# Changing a nanobody against a STAS domain protein

The target, a STAS domain-containing protein from an Omnitrophica bacterium: MSSENSKFDQESRVEDGIVIWEVNGALRQDNLGDLKKKLGKLLHEGHHYFIFDFEGLNALDSQGIGFFISALREIRSRNGRMVLIRVDAKFAALFELTLLNRVFEMFTDLETAKKSFGPVKDKEPV

The starting nanobody (VHH): QVQLVESGGGLVQPGGSLRLSCAASGSTGDLLLMGWYRQAPGEQRESVASMNVVGRTNYADSVKGRFTISRDNAKNTVALQMNSLKPEDTAVYYCHALYFSRDIFNLYWGQGTQVTVSS

In silico complex, binder last:
């Protein structure tokens, strides 16, 4: 196992009708299945507003970026909204070079991101 | 291969208006972003306006309130309405489009269209 193989983990909670989803470590292809399943479950449960928190993320490849693009499209198809927060400077620079900073909405902190949603309510659970 | 075709440039007096159009043709994956850059003689190319896959727009500070990017009724087409034109807006305007397919990002550019604002 290389010293670059940080364990990936993730955790979510709901605040004010918004899913706050923390992603930590190294996001690789073998982690994507669980993320896709969890997103599908949250959408099925009626959650449409998402904040992904990148503070603990230290590696992100093109397949991981592909997950976030898919998430953006799926959330939007349900009239939802997805934003990123606390994107490390190295990832922010990469996003600017590739124009992904115009594809993804990004904020520096949770409180600013929450205010950008305005008043929101989740749907009732099924 | 994606091809971008611009139209609508020309010569206009200060305070006038022009509407640029850009149509993307070909198929190479998901269209994420379309927009416009411009380049004046002796200057670097700068971003003007863009619209992403969910309809969110971005504008350069120098054009906010005067330029509006919109989607035409035709698929994969964007337009730039340029009002209150100034001599400083004189440049070649380039359409660009960002696609994503099979984990690859591809950025395409049009040939450019000249906009001249004569004082």
């Amino acid at each position: 196992m290389s010293s670059e193989n940080s364990k990936f983990d993730q955790e979510s909670r709901v605040e004010d009708g918004i899913v706050i989803w923390e992603v930590n470590g190294a996001l690789r292809q073998d982690n994507l299945g669980d993320l896709k399943k969890k997103l599908g479950k949250l959408l099925h449960e009626g959650h449409h507003y998402f904040i992904f928190d990148f503070e603990g993320l230290n590696a992100l490849d093109s397949q991981g970026i592909g997950f976030f693009i898919s998430a953006l499209r799926e959330i939007r198809s349900r009239n939802g909204r997805m934003v990123l927060i606390r994107v490390d400077a190295k990832f922010a620079a990469l996003f600017e070079l590739t124009l992904l900073n115009r594809v993804f909405e990004m904020f520096t902190d949770l409180e600013t991101a929450k205010k950008s949603f305005g008043p929101v309510k989740d749907k009732e659970p099924v | 291969q994606v091809q971008l075709v611009e139209s609508g440039g020309g010569l206009v007096q200060p305070g006038g208006s022009l509407r640029l159009s850009c149509a993307a043709s070909g198929s190479t994956g998901d269209l994420l972003l379309m927009g416009w850059y411009r380049q004046a003689p002796g200057e670097q190319r700068e971003s003007v306006a863009s619209m992403n896959v969910v309809g969110r727009t971005n504008y350069a500070d120098s054009v906010k309130g005067r330029f509006t990017i919109s989607r035409d009724n035709a698929k994969n087409t964007v337009a730039l309405q340029m009002n209150s034109l100034k001599p400083e807006d004189t440049a070649v305007y380039y359409c660009h489009a960002l696609y994503f397919s099979r984990d690859i990002f591809n950025l395409y550019w049009g040939q450019g269209t000249q906009v001249t604002v004569s004082s």

The site is largely helical. It combines the target's hydrophobic Ile65, Ile69, Leu72, Leu99, Leu100 and Val103 with charged Arg73, Arg76, Arg102 and Glu105. All structures and binding effects here are model predictions, and experiments might show something different.

Numbering runs sequentially along each chain, without an antibody scheme, and residues belong to the binder unless marked as the target's. Each mutant is made from and compared with the template, the best design so far.

## F100T + D103N

Q: What does F100T + D103N do in CDR3?

A: It brings a large predicted loss, and the mutant cannot be placed reliably on the target. In the template, Phe100 lies against target Gly66 and Ile69, while Asp103 meets target Gln63. Threonine may be too small to cover the surface that glycine leaves open, but the two changes cannot be separated.

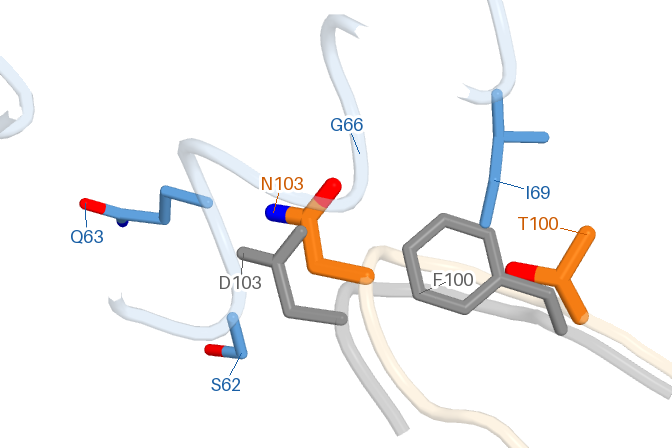
F100T + D103N laid onto the template's pose, with old side chains gray, new ones orange and target Ser62, Gln63, Gly66 and Ile69 blue. Each close-up shows one of several predicted models, with close polar atoms joined by dashes; the text follows the consensus of the predictions, so the two can differ.

## N58D

Q: How does N58D in CDR2 fare?

A: Predicted affinity is about the same, so the template stays. Asparagine and aspartate both only graze target Arg102, perhaps too lightly for the added negative charge to matter.

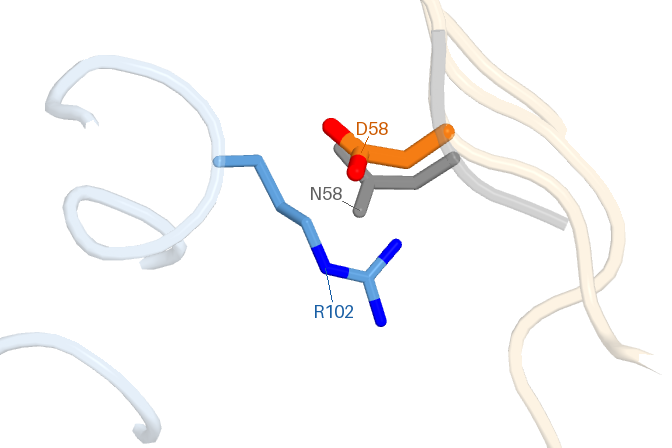
N58D beside target Arg102.

## D30Y + D103G

Q: What comes of pairing D30Y in CDR1 with D103G in CDR3?

A: The mutant is a much poorer predicted binder, with no dependable binding mode. Tyrosine removes the negative charge resting against target Arg73. Glycine removes the side chain that meets target Gln63 and may loosen the loop. Either change could be responsible.

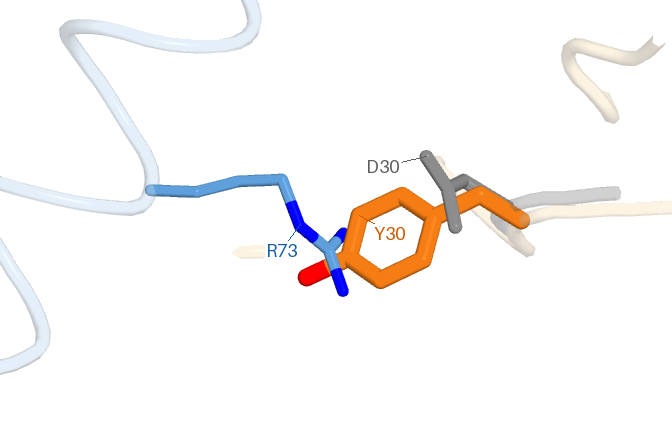
D30Y laid onto the template's pose, with target Arg73.

## L33F + L98K

Q: How does L33F + L98K, in CDR1 and CDR3, compare with the template?

A: Predicted affinity is far lower, and the mutant's position is uncertain. Leu33 normally sits against target Leu99 and Arg102, while Leu98 brushes target Thr98, Leu99 and Val103. A ring could crowd the first spot, and lysine could be poorly suited to the mostly nonpolar second.

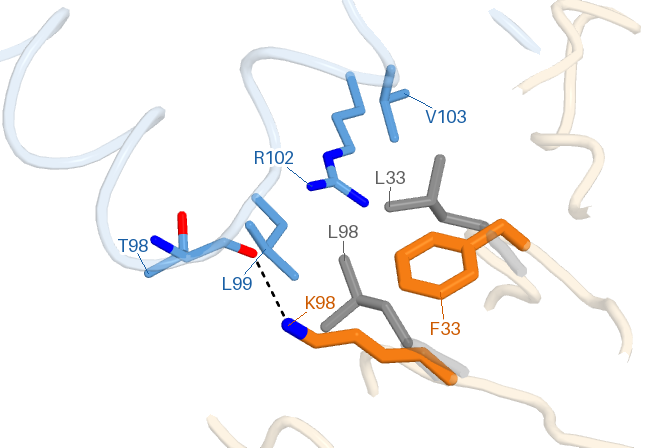
L33F + L98K with target Thr98, Leu99, Arg102 and Val103.

## L33D

Q: What about L33D alone?

A: A large predicted loss follows, and no convincing complex forms. Target Arg102 might seem to invite an acid, but Leu33 also covers target Leu99. Aspartate is shorter and costly to pull out of water, so hydrophobic fit probably matters more here than opposite charge.

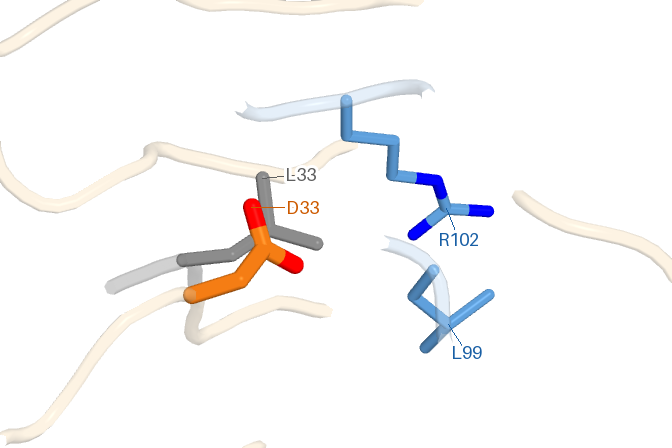
L33D with target Leu99 and Arg102.

## L32F + L33F

Q: What happens with L32F + L33F in CDR1?

A: Predicted affinity is much lower, and the docking becomes unreliable. The template's Leu32 nestles against target Ile69 and Val103, next to Leu33 on target Leu99 and Arg102. Phenylalanine is also hydrophobic, which suggests a problem of size or shape at one or both positions.

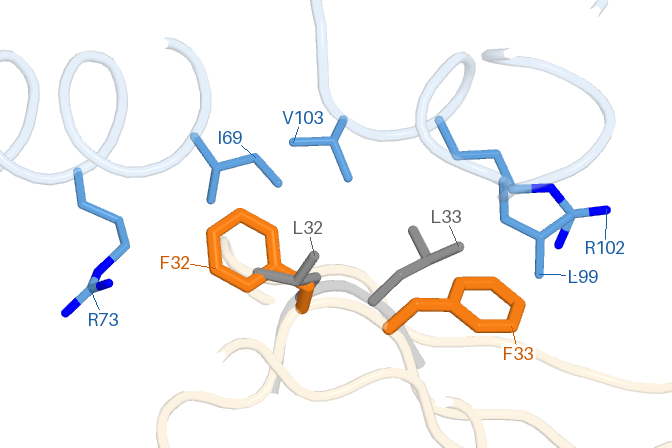
L32F + L33F with target Ile69, Arg73, Leu99, Arg102 and Val103.

## D30E

Q: What is the effect of D30E in CDR1?

A: Predicted affinity is essentially unchanged, and Asp30 stays. The longer glutamate keeps the contact with target Arg73 and forms a salt bridge to it, while Val53 also comes against that arginine. Either acid seems adequate, and the added contacts bring no clear benefit.

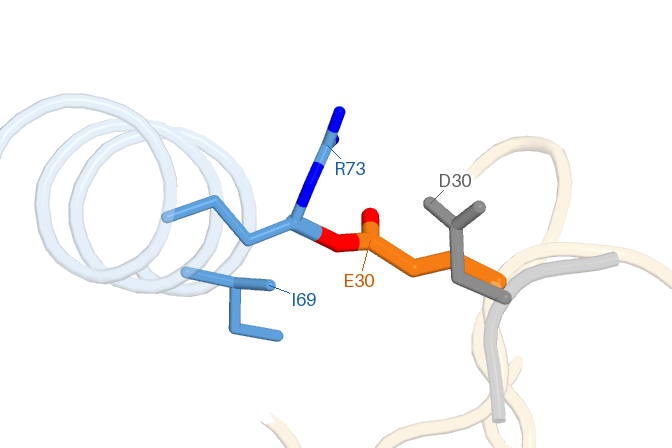
D30E with target Ile69 and Arg73.

## D30K

Q: And D30K, at the same position?

A: This is a far poorer predicted binder, and its placement is in doubt. Lysine puts a positive charge where aspartate lies against target Arg73. Repulsion is a likely cause, consistent with glutamate being tolerated.

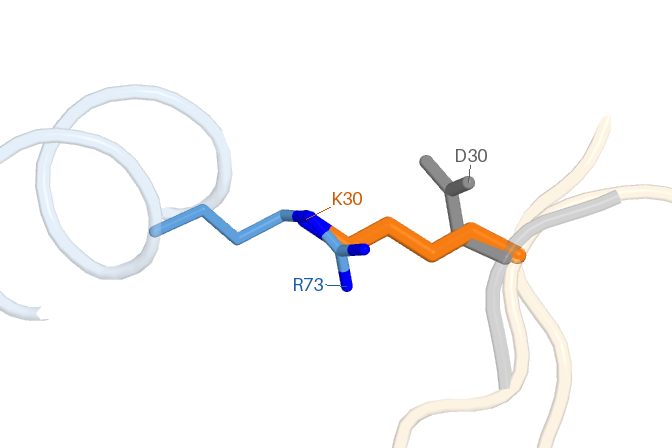
D30K laid onto the template's pose, with target Arg73.

## L107N

Q: How does L107N in CDR3 fare?

A: It brings a large predicted gain and becomes the template. Leu107 rests on target Leu99, whereas asparagine only skims it, and Val53 now reaches target Leu72. A smaller, polar residue may let the binder settle differently, though the contacts do not explain so large an effect.

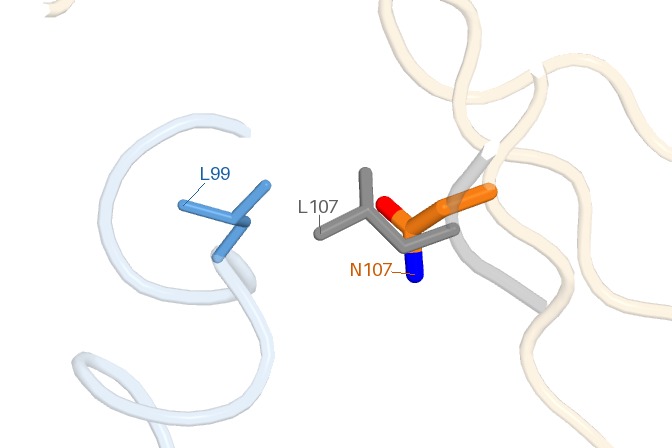
L107N beside target Leu99.

## R56G

Q: What does R56G do in CDR2?

A: Predicted affinity is far lower, and no trustworthy arrangement emerges. Arg56 lies against target Glu105 and forms a salt bridge with it, although it is also near the like charge of target Arg81. Losing the bridge and gaining backbone flexibility probably outweigh any relief from repulsion.

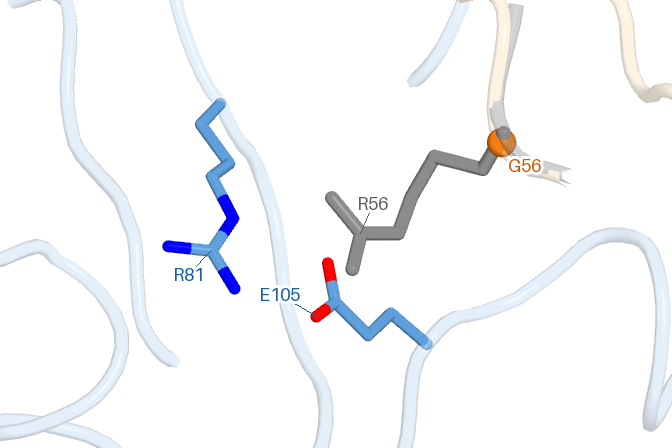
R56G laid onto the template's pose, with target Arg81 and Glu105.

## V53F

Q: What comes of V53F in CDR2?

A: Predicted affinity is higher, and Phe53 joins the template. Like valine, it contacts target Leu72 and Arg73, though the backbone hydrogen bond to target Arg76 is lost. The broad ring plausibly covers the leucine and the arginine's nonpolar stem more fully.

Elsewhere, Asn58 gains contact with target Arg102, and Phe100 with target Ile65. Val54 leaves target Leu72, and Asp30 loses the packing and salt bridge it had with target Arg73.

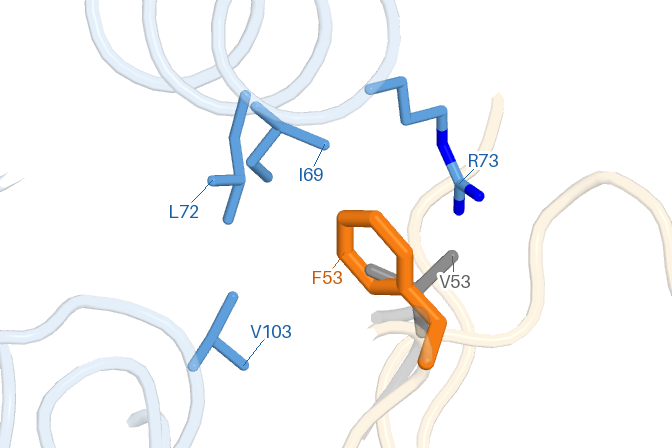
V53F with target Ile69, Leu72, Arg73 and Val103.

## V54T + F105L

Q: How does V54T + F105L, in CDR2 and CDR3, compare?

A: The mutant is a better predicted binder, and both changes carry forward. Thr54 keeps valine's packing and backbone hydrogen bond with target Arg76, and adds contact with target Leu72. Leu105 meets target Thr98 and Leu100, as phenylalanine did. Asp30 regains its packing and salt bridge with target Arg73, while Phe100 leaves target Ile65.

Threonine's hydroxyl may suit the polar surroundings, or leucine may fit more easily, but neither change is tested alone.

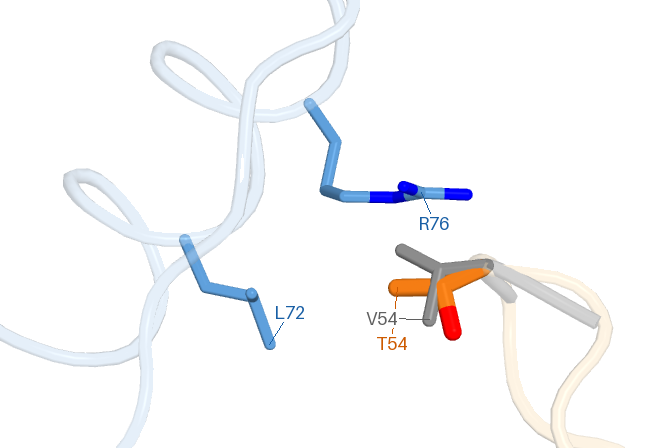
V54T with target Leu72 and Arg76.

## N107S

Q: What is the effect of N107S in CDR3?

A: Predicted affinity holds level, so Asn107 stays. Serine gives up asparagine's faint touch on target Leu99 and makes no lasting contact of its own. The earlier gain therefore probably owes more to removing leucine than to anything specific to asparagine.

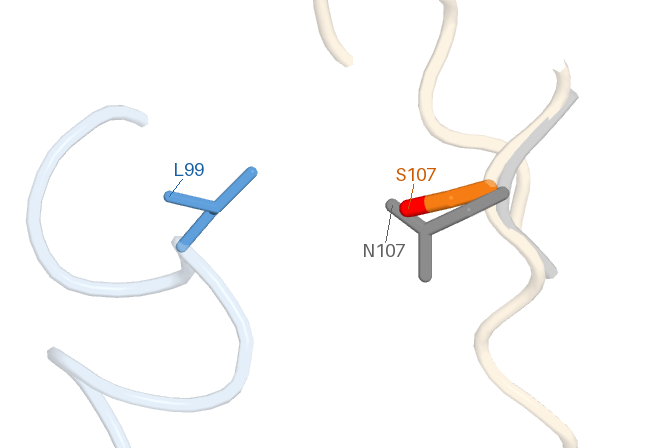
N107S beside target Leu99.

## L31A

Q: What happens with L31A in CDR1?

A: There is no clear predicted gain or loss, and Leu31 is kept. Its backbone hydrogen bond to target Arg73 disappears, and alanine has no stable contact. Asp30 trades its packing and salt bridge for a backbone hydrogen bond to that arginine, while Leu32 leaves target Val103. The loop appears able to adjust without the leucine side chain.

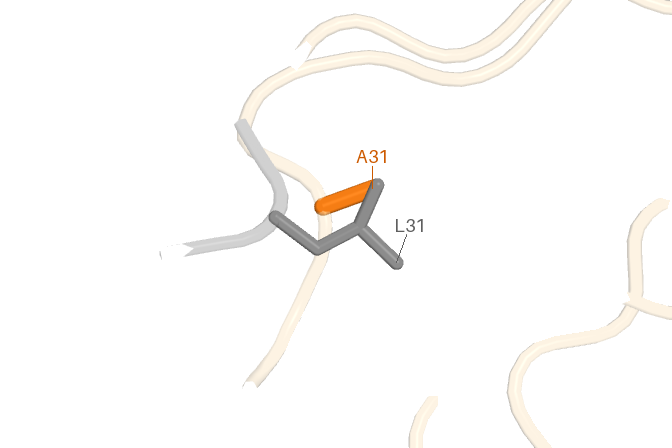
L31A, with no target residue close enough to be drawn.

## D103H

Q: What does D103H do in CDR3?

A: The mutant is a comparable predicted binder, so the template stands. Histidine still lies against target Gln63 but lacks Asp103's backbone hydrogen bond to target Ser62. Neither that bond nor the negative charge seems essential.

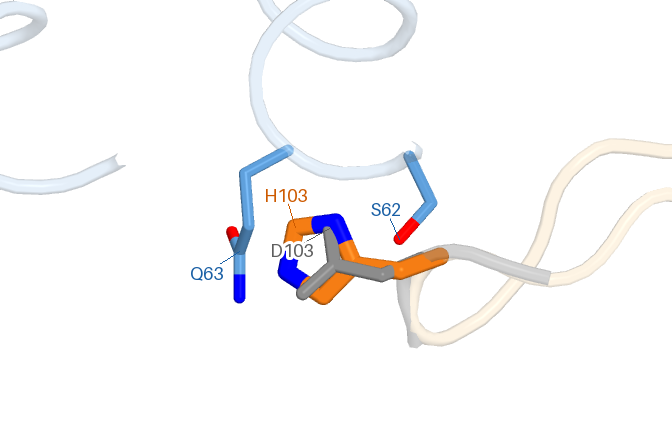
D103H with target Ser62 and Gln63.

## F53V + L105F

Q: What comes of F53V + L105F, which restores two starting residues?

A: Predicted affinity is much lower, and the template stays. Val53 makes a backbone hydrogen bond to target Arg76 but loses the ring's contacts with target Leu72 and Arg73. Phe105 keeps target Thr98 and Leu100 and adds target Ile69. Backbone hydrogen bonds from Leu31 to target Arg73 and from Asp103 to target Ser62 vanish. Given the result of V53F alone, losing that ring probably contributes, though position 105 may too.

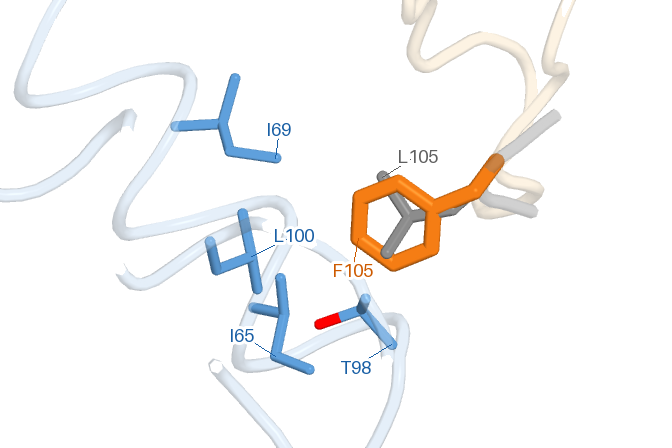
L105F with target Ile65, Ile69, Thr98 and Leu100.

## F53Q + L98V

Q: How does F53Q + L98V, in CDR2 and CDR3, fare?

A: It gives a large predicted loss and is not kept. Where Phe53 rests on target Leu72 and Arg73, glutamine only brushes them and target Ile69. Val98 still grazes target Leu99 but no longer reaches target Thr98 or Val103. Asp30's packing and Leu31's backbone hydrogen bond with target Arg73 are lost, as is Thr54's backbone hydrogen bond to target Arg76. The ring may help seat these neighbours, but L98V could share the blame.

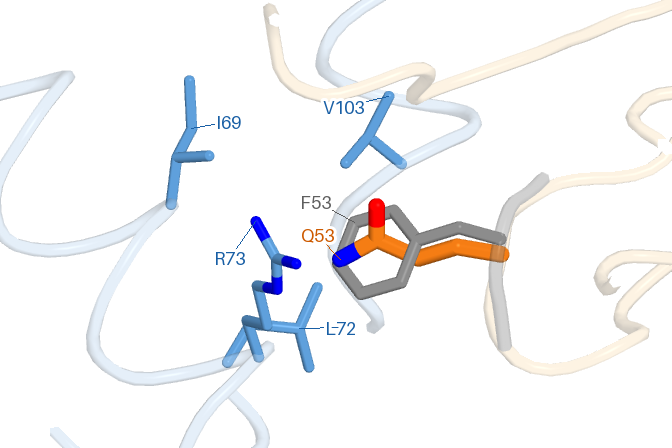
F53Q with target Ile69, Leu72, Arg73 and Val103.

## The resulting design

The best design carries V53F + V54T + F105L + L107N. It is a far better predicted binder than the start, with a confidently modelled interface.

Its sequence: QVQLVESGGGLVQPGGSLRLSCAASGSTGDLLLMGWYRQAPGEQRESVASMNFTGRTNYADSVKGRFTISRDNAKNTVALQMNSLKPEDTAVYYCHALYFSRDILNNYWGQGTQVTVSS

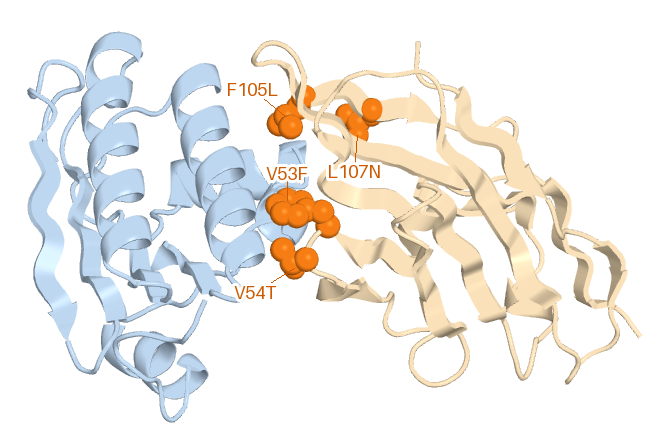
The whole final complex, with the target pale blue, the binder pale orange and side chains that differ from the start as orange spheres.

## What this target wants

The predictions favor a well-fitted hydrophobic centre: Leu32 on target Ile69 and Val103, Leu33 on target Leu99 and Arg102, Phe100 on target Gly66 and Ile69, and an aromatic ring at 53 on target Leu72 and Arg73. Thr54 against target Leu72 and Arg76 and Leu105 against target Thr98 and Leu100 are favored as a pair.

Around that centre, they favor an acid at 30 facing target Arg73, arginine at 56 facing target Glu105, and a small polar residue rather than leucine at 107. The modelled interface also retains hydrogen bonds from framework Ser47 to target Arg102, and from Asn52 to the backbone of target Arg102 and Val103. Positions 31, 58 and 103 tolerate alanine, aspartate and histidine, respectively.

The clearest changes to avoid are lysine at 30, aspartate at 33 and glycine at 56. Rings at 32 and 33, replacements for Leu98, threonine at 100 and glutamine at 53 also accompany large predicted losses, although each is tested only alongside another change.